The phage gp6-like head-tail connector protein poses a problem of mixed chemistry. The site combines a loose N-terminal tail carrying two methionines, a helix with both nonpolar and basic side chains, and a loop bearing acidic ones. An antibody has to cover the greasy parts while finding partners for any charges and backbone groups it takes out of water.

Target sequence: MKMNATLFAQTKRQLDITWSDSDTDKKVKQIMSSAEGIISHQLGVKNFDFSEPGMENTLYHALCLYLWNNVELKTYYENYGELIQQTRAKHEVERMENADV

Starting antibody Fv: VH: EVQLQQSGAEIVRSGASVKLSCAASGFTSTNILIHWVKQRPEQGLEWIGWILIQDRTTAYAPKFQGKATMTADTSSNTAYLQLSRLTSEDTAVYFCNGLDIDKDSDYVDYWGQGTTLTVSS VL: DVLMTQTPLSLPVSLGDQASISCRSSQSLLVANGNNYLEWYLQKPGQSPKLLIYKASNRASGVPDRFSGSGSGTDFTLKISRVEAEDLGVYYCFQDLHDPPTFGGGTKLEIK

The two are predicted to dock like this:
């Protein structure tokens, strides 16, 4: 009973948000949903658990921070582009294995 | 030793409100996740919502929005479940489940003993 | 909401029998890292629920090896190789990958 709450708690911690109110939590959830969509597309994955430690977690929380602070996505890609490509390559290998008959 | 101590049984009139408690002890961090689960007599488990005690962040099942209100007291590591406008449908045992959100505890399971709520007319 | 459908609703057994309980989800619980986020709980009579299995197939601490979980995607199974009296109660599957988290309707394991 922790998957649903773990990523949200991690994200608020990364954003240095130590309080709760309806408007703040809604905004964080919207940013999380946007980040999930963007990173999932960039990595070529669906239904990924971004709360697990790893490259995917790093990319996800960094993107949430950029979105929260209204930093341009171009700057995010400049800083994280190599890590995105390495992580995407990992997932492409996994998809090729799953296409095996 | 981790423990979740729930408040005692309640008998409350229809239309009133009640506030149930779940006091957490023995956790090594302060970021405790508390779930609330409802079980009506001879029925299955229903998820109500969760609260993070540290910052009081909550999520509710749609069925319980407007019925349930979760709060927390960080100084006592206690979560509260308030149920409003009680009806006979609210007669149930209410369980809390808790874990340390900062640790990987997928294989660690902590439950309170349950609180029986009886709603009388 | 993700519907969790358990079968059978009641499973009468004799002690020492093998038991098999099914859980089907209305949406996939498989994530890209290969994990399935499905849990199994046992509630013994008069007790709180207890975690048996997490991530579809991993036994929780202190759970005997006669319990095994299997399945992927939308179809999951809990097996008990030799039922003991302490195994009697109601078994619930649970998912919290999709919001809101949801329980299955339960399967009662009882003496024939």

None of these binders has been made or tested, so every structure and binding effect is a prediction. Numbering runs sequentially along each chain, not by an antibody convention. Antibody residues are always marked heavy or light, and unmarked residues belong to the target. Each mutant is built on the running best, initially the starting design, and its replacements carry forward only if it takes over that role.

What happens with heavy Q54R + heavy I101L?

Prediction: The mutant scores about level with the starting design, which stays. Heavy position 54 has no stable target partner as either glutamine or arginine. In CDR-H3, heavy Ile101 rests against Ala5 and Thr6, whereas the differently branched leucine lies against Lys2, apparently an even trade.

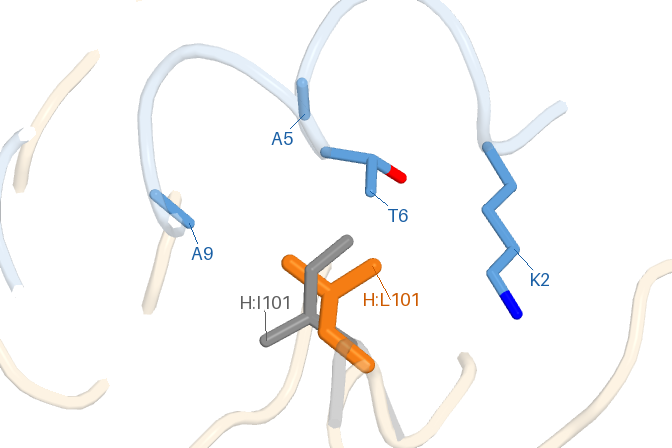
Heavy I101L near target Lys2, Ala5, Thr6 and Ala9, with the old side chain gray, the new one orange and target residues blue. Throughout, dashed lines are the polar contacts of just the one model drawn; a bond that most other predictions lack is treated as absent in the text.

How does heavy I101L + heavy D109E + light A32G fare?

Prediction: It scores above the starting design and becomes the running best. Heavy Glu109, one methylene longer than the unengaged aspartate, hydrogen-bonds to the Met1 backbone. Light Gly32 gives up alanine's contact with Val45 and Phe48 for a backbone-to-backbone hydrogen bond with Asn47. Heavy Leu101 only grazes the target, so the new hydrogen bonds are the likelier source of the gain, though neither is tested alone.

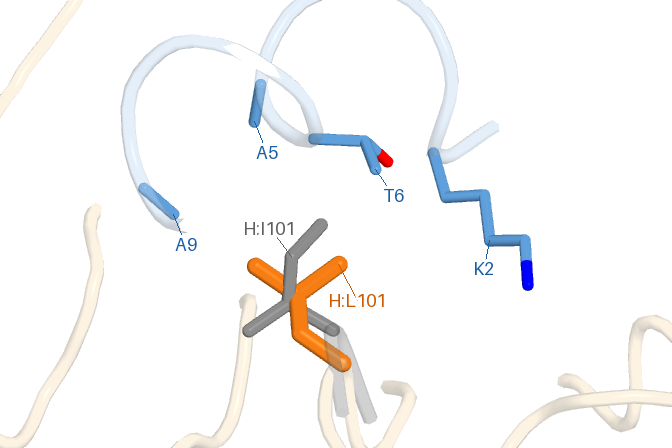
Heavy I101L with target Lys2, Ala5, Thr6 and Ala9.

What follows from heavy Q54R + light V31S + light Y37R?

Prediction: This mutant outperforms the running best in silico, and all three replacements carry forward. Light Tyr37 lies against Met3 and hydrogen-bonds to Asp49; the arginine meets that carboxylate with a salt bridge. Light Ser31 loosens valine's contact with Asn47 and Asp49, and heavy Arg54 sits near the similarly charged Arg13. The salt bridge may outweigh those apparent costs.

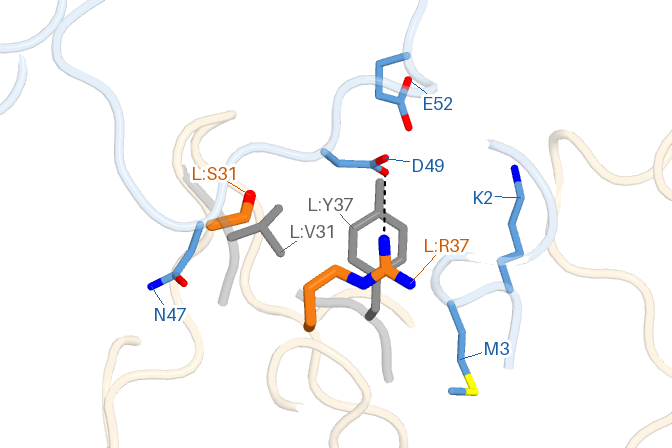
Light Y37R + light V31S with target Met3, Asn47, Asp49 and Glu52.

Where does heavy T57H + heavy L101D land?

Prediction: It scores below the running best. Heavy His57 keeps threonine's contact with Phe8 but loses its hydrogen bond to Lys12, and heavy Trp50 comes away from Phe8. Heavy Asp101 exchanges leucine's faint contacts for a salt bridge to Arg13, which seems not to repay the disturbance along the helix.

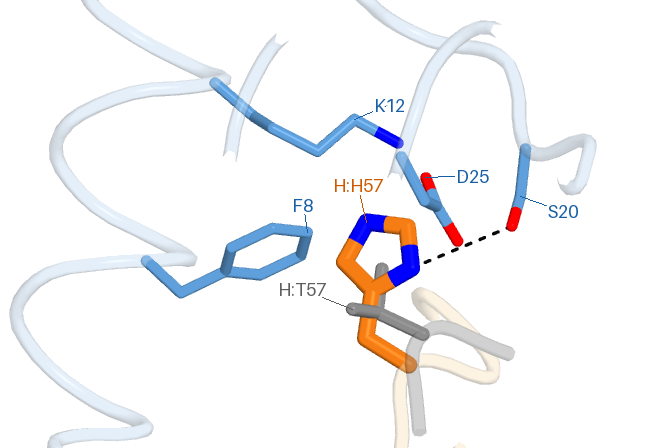
Heavy T57H with target Phe8, Lys12, Ser20 and Asp25.

What is the effect of heavy D102E + heavy E109S + light N33S?

Prediction: The mutant scores far below the running best. Heavy Glu102 preserves aspartate's salt bridge to Arg13, so suspicion falls on the serines. Heavy Ser109 no longer reaches the Met1 backbone. Light Ser33 still touches Phe48 but lacks asparagine's packing against Asp49 and its hydrogen bond to that residue's backbone. Both may simply be too short.

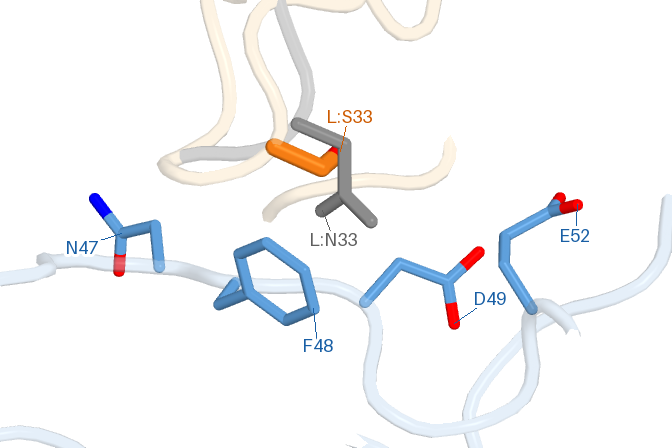
Light N33S beside target Asn47, Phe48, Asp49 and Glu52.

How does the design respond to heavy H35V + heavy Y107W + light P101F?

Prediction: It scores about the same, and the running best stands. Heavy Val35 still touches Met1 but cannot hydrogen-bond to its backbone as histidine does, and heavy Glu109 and light Glu39 lose their bonds there too. Light Phe101 contacts Met1 and Asn4 in place of proline's Met3, while either ring at heavy position 107 just brushes Lys2. New packing may offset the lost polar contacts.

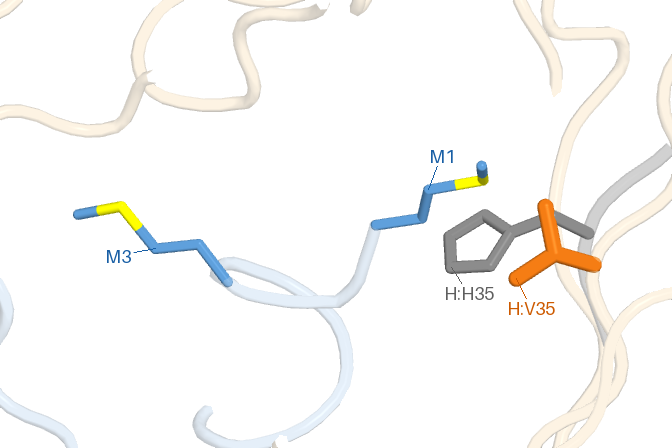
Heavy H35V next to target Met1 and Met3.

What comes of heavy L99Q + heavy Y107F + light N33Y?

Prediction: It underperforms the running best by a wide margin in silico. No reliable bound arrangement emerges, so there are no new contacts to read. Beforehand, heavy Leu99 and heavy Tyr107 hardly meet the target, whereas light Asn33 fits against Phe48 and Asp49. A bulky ring there is a plausible but unproven cause.

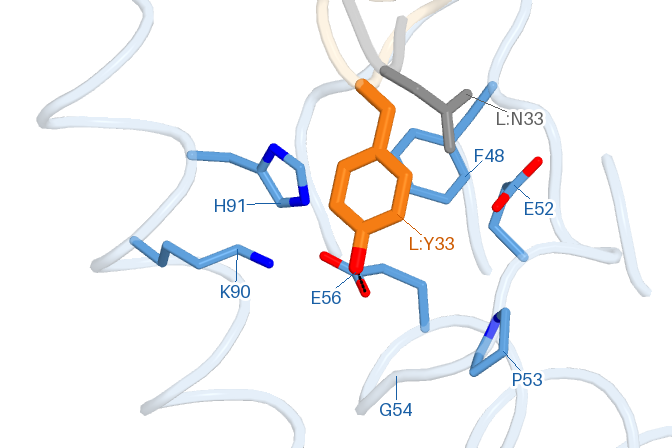
Light N33Y with target Phe48, Glu52, Pro53 and His91.

How does heavy L33A + heavy R56G compare?

Prediction: The pair scores above the running best and takes its place. Heavy Ala33 keeps only a trace of leucine's contact with Ala5, and heavy position 56 skims Ser20 as either arginine or glycine. The gains appear elsewhere: heavy Trp50 packs against and hydrogen-bonds to Asn4, and heavy Val37 meets Met1. Removing bulk may let neighbouring residues settle, although the contacts at the replaced positions do not explain the result.

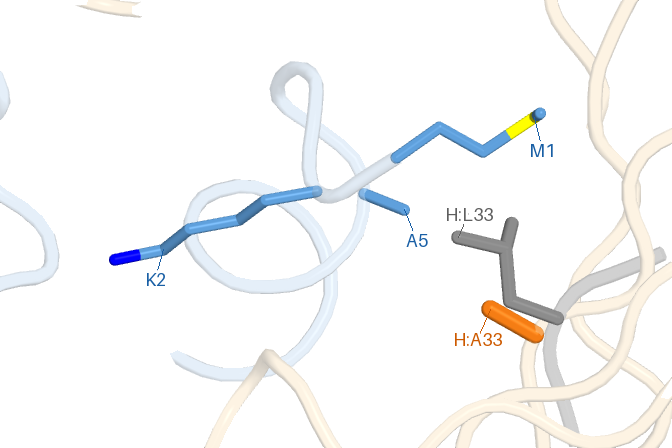
Heavy L33A with target Met1, Lys2 and Ala5.

What about heavy T30N + heavy L99N + heavy D106P?

Prediction: The mutant roughly ties with the running best and is not kept. Heavy position 30 has no lasting contact either way, and heavy Asn99 forfeits only leucine's glancing touch on Met1 and Lys2. Heavy Pro106 still leans on Lys2. It loses aspartate's salt bridge to that lysine but also removes a negative charge near Glu52, and the two effects may cancel.

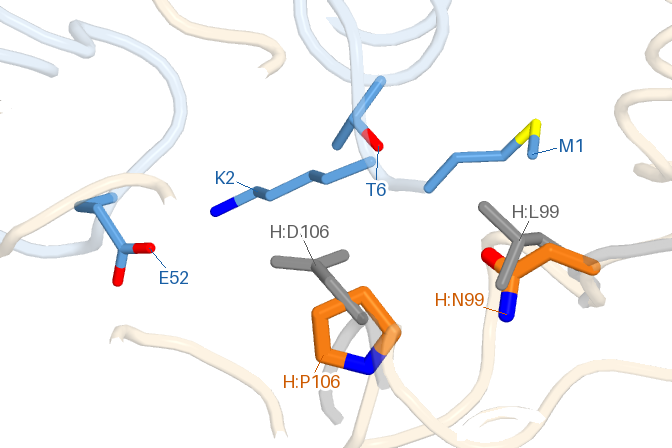
Heavy D106P + heavy L99N with target Met1, Lys2 and Glu52.

What does heavy D55R + heavy G56N + heavy T58I do?

Prediction: It scores far below the running best. Heavy Asp55, in CDR-H2, forms a salt bridge with Lys12 and nestles against Trp19 and Ser20. Arginine instead sets a positive charge beside that lysine. Heavy Asn56 gains a backbone hydrogen bond with Ser20 and heavy Ile58 retains the one with Lys29, leaving charge reversal as the likeliest explanation.

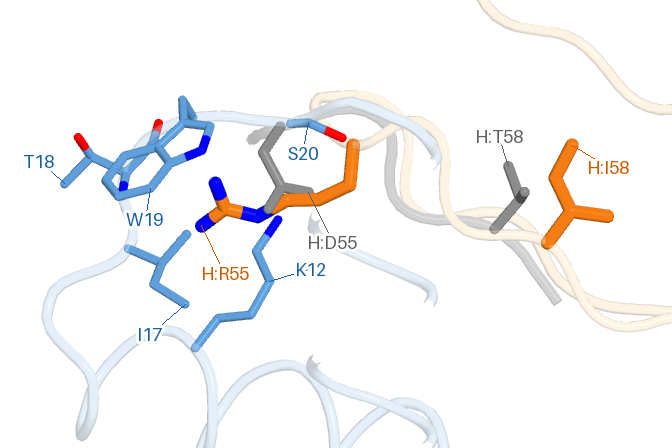
Heavy D55R + heavy T58I near target Lys12, Trp19 and Ser20.

How does heavy W50N + light G32V + light E39W turn out?

Prediction: In silico it greatly underperforms the running best. The complex cannot be modelled with confidence, so only the former contacts offer clues. Heavy Trp50 spans Asn4, Ala5 and Phe8, light Gly32 pairs with the backbone of Lys46 and Asn47, and light Glu39 hydrogen-bonds to the Met1 backbone. Shrinking the first or enlarging either of the others could spoil the fit.

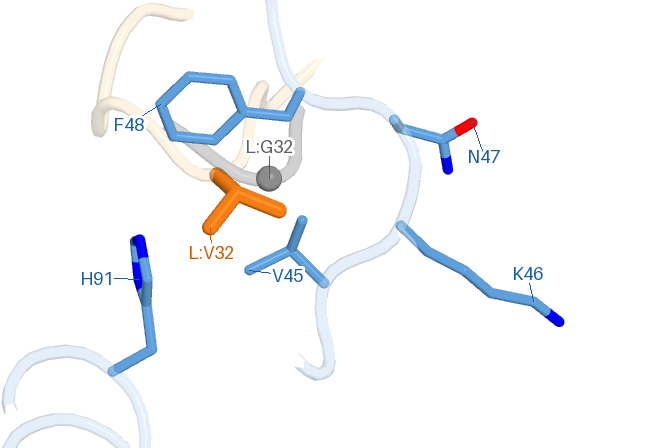
Light G32V with target Val45, Lys46, Asn47 and Phe48.

What if heavy E109D + light G32A + light R37Y restores three starting residues?

Prediction: The mutant scores below the running best. Heavy Asp109 loses the bond to Met1, and light Tyr37 offers Asp49 packing and a hydrogen bond in place of a salt bridge. Light Ala32 regains Val45 and Phe48 and keeps the backbone bond with Asn47, but loses the one with Lys46. Taken together, the polar contacts appear to be worth more than the recovered packing.

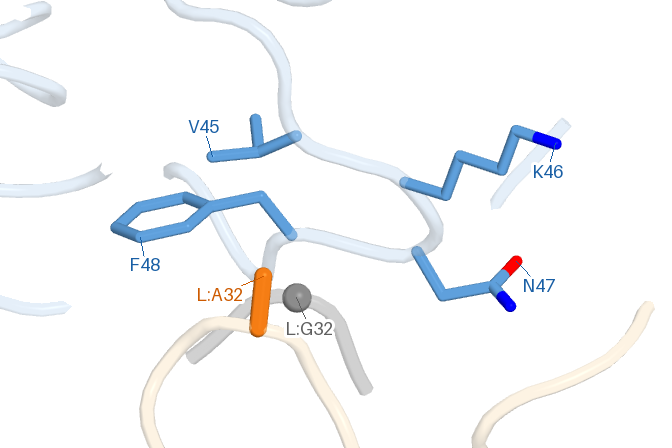
Light G32A beside target Val45, Lys46, Asn47 and Phe48.

Where does heavy T57R + light F94R + light P101D leave the design?

Prediction: It scores far below the running best. Light Phe94 and light Pro101 give Met1 and Met3 nonpolar surfaces to rest on. Afterwards, light Arg94 sits near the positive Lys2, light Asp101 abuts Met1, and heavy His35 loses both methionines. Heavy Arg57 touches Phe8 and Asp25 but drops threonine's bond to Lys12. Putting charges into the lining around the methionines probably accounts for part of the loss.

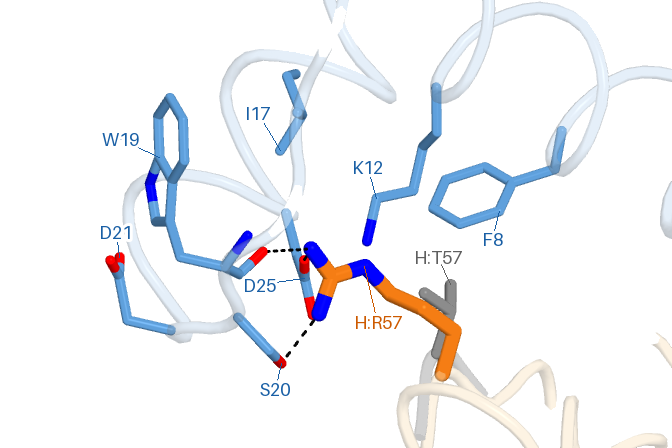
Heavy T57R with target Phe8, Lys12, Trp19 and Asp25.

What results from heavy D55E + heavy N97Q + light N33I?

Prediction: This combination underperforms the running best severely in silico, and its placement on the target is too uncertain to interpret. Heavy Asp55 at Lys12 and heavy Asn97 at Met1 each grow by a methylene, while isoleucine removes the amide of light Asn33, the partner of the Asp49 backbone. Altered reach, lost polarity or both could be responsible.

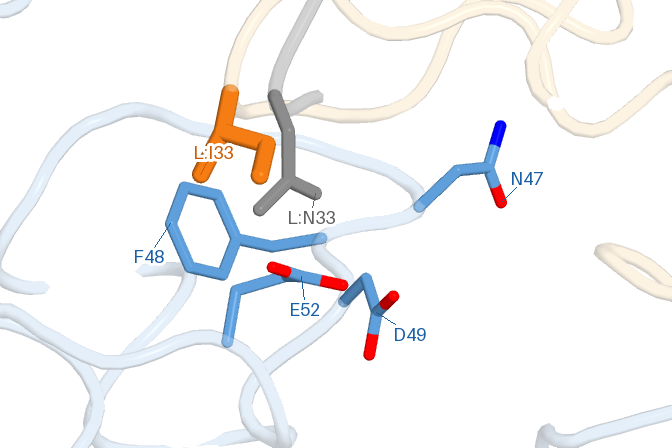
Light N33I with target Asn47, Phe48, Asp49 and Glu52.

How does heavy D55S + heavy G56R + light G32A perform?

Prediction: It scores far below the running best. Heavy Ser55 has a backbone hydrogen bond with Ser20 but no charge to pair with Lys12. Heavy Arg56, like glycine, only skims Ser20, and light Ala32 again trades the Lys46 backbone bond for nonpolar contact. The missing salt bridge is a reasonable suspect, but the other two replacements undo parts of earlier improved mutants and may share the blame.

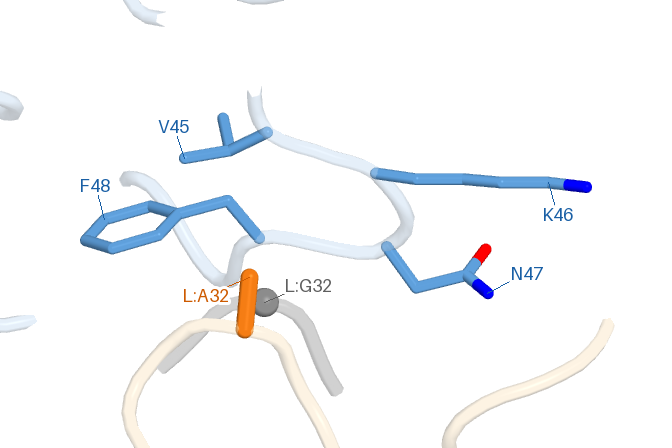
Light G32A with target Val45, Lys46, Asn47 and Phe48.

What happens with heavy L99R + heavy S105N + heavy D106P?

Prediction: The mutant scores on a par with the running best, which is retained. None of the new residues holds a stable target contact. Heavy Leu99 and heavy Ser105 have little or nothing to lose, but the salt bridge from heavy Asp106 to Lys2 disappears, as does the hold of heavy His35 on the methionines. New contacts from heavy Trp50 to Met3 and light Asn33 to Glu52 may compensate.

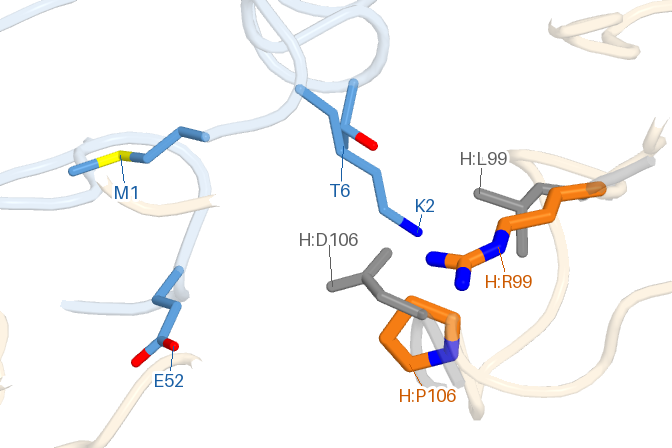
Heavy D106P + heavy L99R near target Met1, Lys2 and Glu52.

What does returning CDR-L1 to its starting sequence with light S31V + light G32A + light R37Y do?

Prediction: The mutant underperforms the running best by a large margin in silico. Light Val31 presses on Asn47 more fully than serine, light Ala32 meets Val45 and Phe48, and light Tyr37 hydrogen-bonds to Asp49 and Glu52. Gone are the backbone pairing with Lys46 and Asn47 and the Asp49 salt bridge. This target loop seems to favor close backbone approach and opposite charge over added side-chain packing.

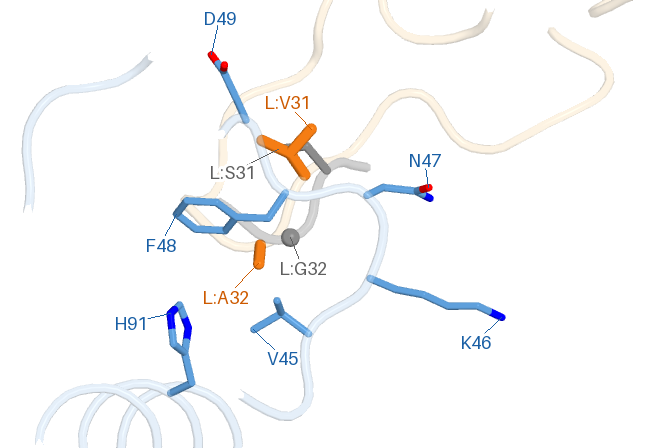
Light G32A + light S31V with target Val45, Lys46, Asn47, Phe48 and Asp49.

The overall best design carries heavy L33A + Q54R + R56G + I101L + D109E and light V31S + A32G + Y37R. It scores far above the starting design, and its interface is predicted with confidence.

Final sequence: VH: EVQLQQSGAEIVRSGASVKLSCAASGFTSTNIAIHWVKQRPEQGLEWIGWILIRDGTTAYAPKFQGKATMTADTSSNTAYLQLSRLTSEDTAVYFCNGLDLDKDSDYVEYWGQGTTLTVSS VL: DVLMTQTPLSLPVSLGDQASISCRSSQSLLSGNGNNRLEWYLQKPGQSPKLLIYKASNRASGVPDRFSGSGSGTDFTLKISRVEAEDLGVYYCFQDLHDPPTFGGGTKLEIK

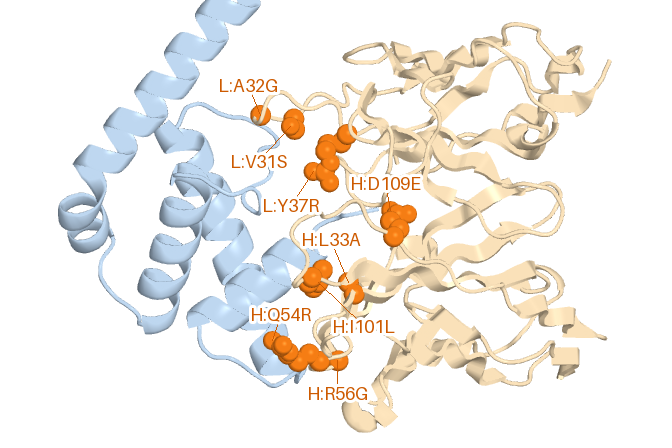
The whole final complex, with the target pale blue, the binder pale orange and side chains that differ from the start as orange spheres.

The predictions favor a binder that answers each part of the site in kind, although the replacements come in groups and individual roles remain inferences. For the tail, they favor a largely nonpolar pocket: heavy Val37, heavy Trp111 and light Phe94 around Met1, and heavy Trp47 and light Pro101 against Met3. Heavy His35, heavy Glu109, light Glu39, light Tyr41 and light Asp96 supply polar partners for the tail's backbone, and some of these bonds appear exchangeable for packing.

Along the helix, the favored set is a broad aromatic ring at heavy 50, aspartate at heavy 55 and threonine at heavy 57 for Lys12, and small residues at heavy 33 and 56. At the acidic loop, it is serine and glycine at light 31 and 32, asparagine at light 33, and positive side chains at light 37 and 55 facing Asp49 and Glu52.

Heavy 30, 105 and 106 look tolerant of the replacements tried. The changes to avoid, judging by the mutants predicted to bind less well, are adding charges at light 94 and 101, replacing heavy Asp55, heavy Thr57 or light Asn33, shortening heavy Glu109, and giving light Gly32 a side chain.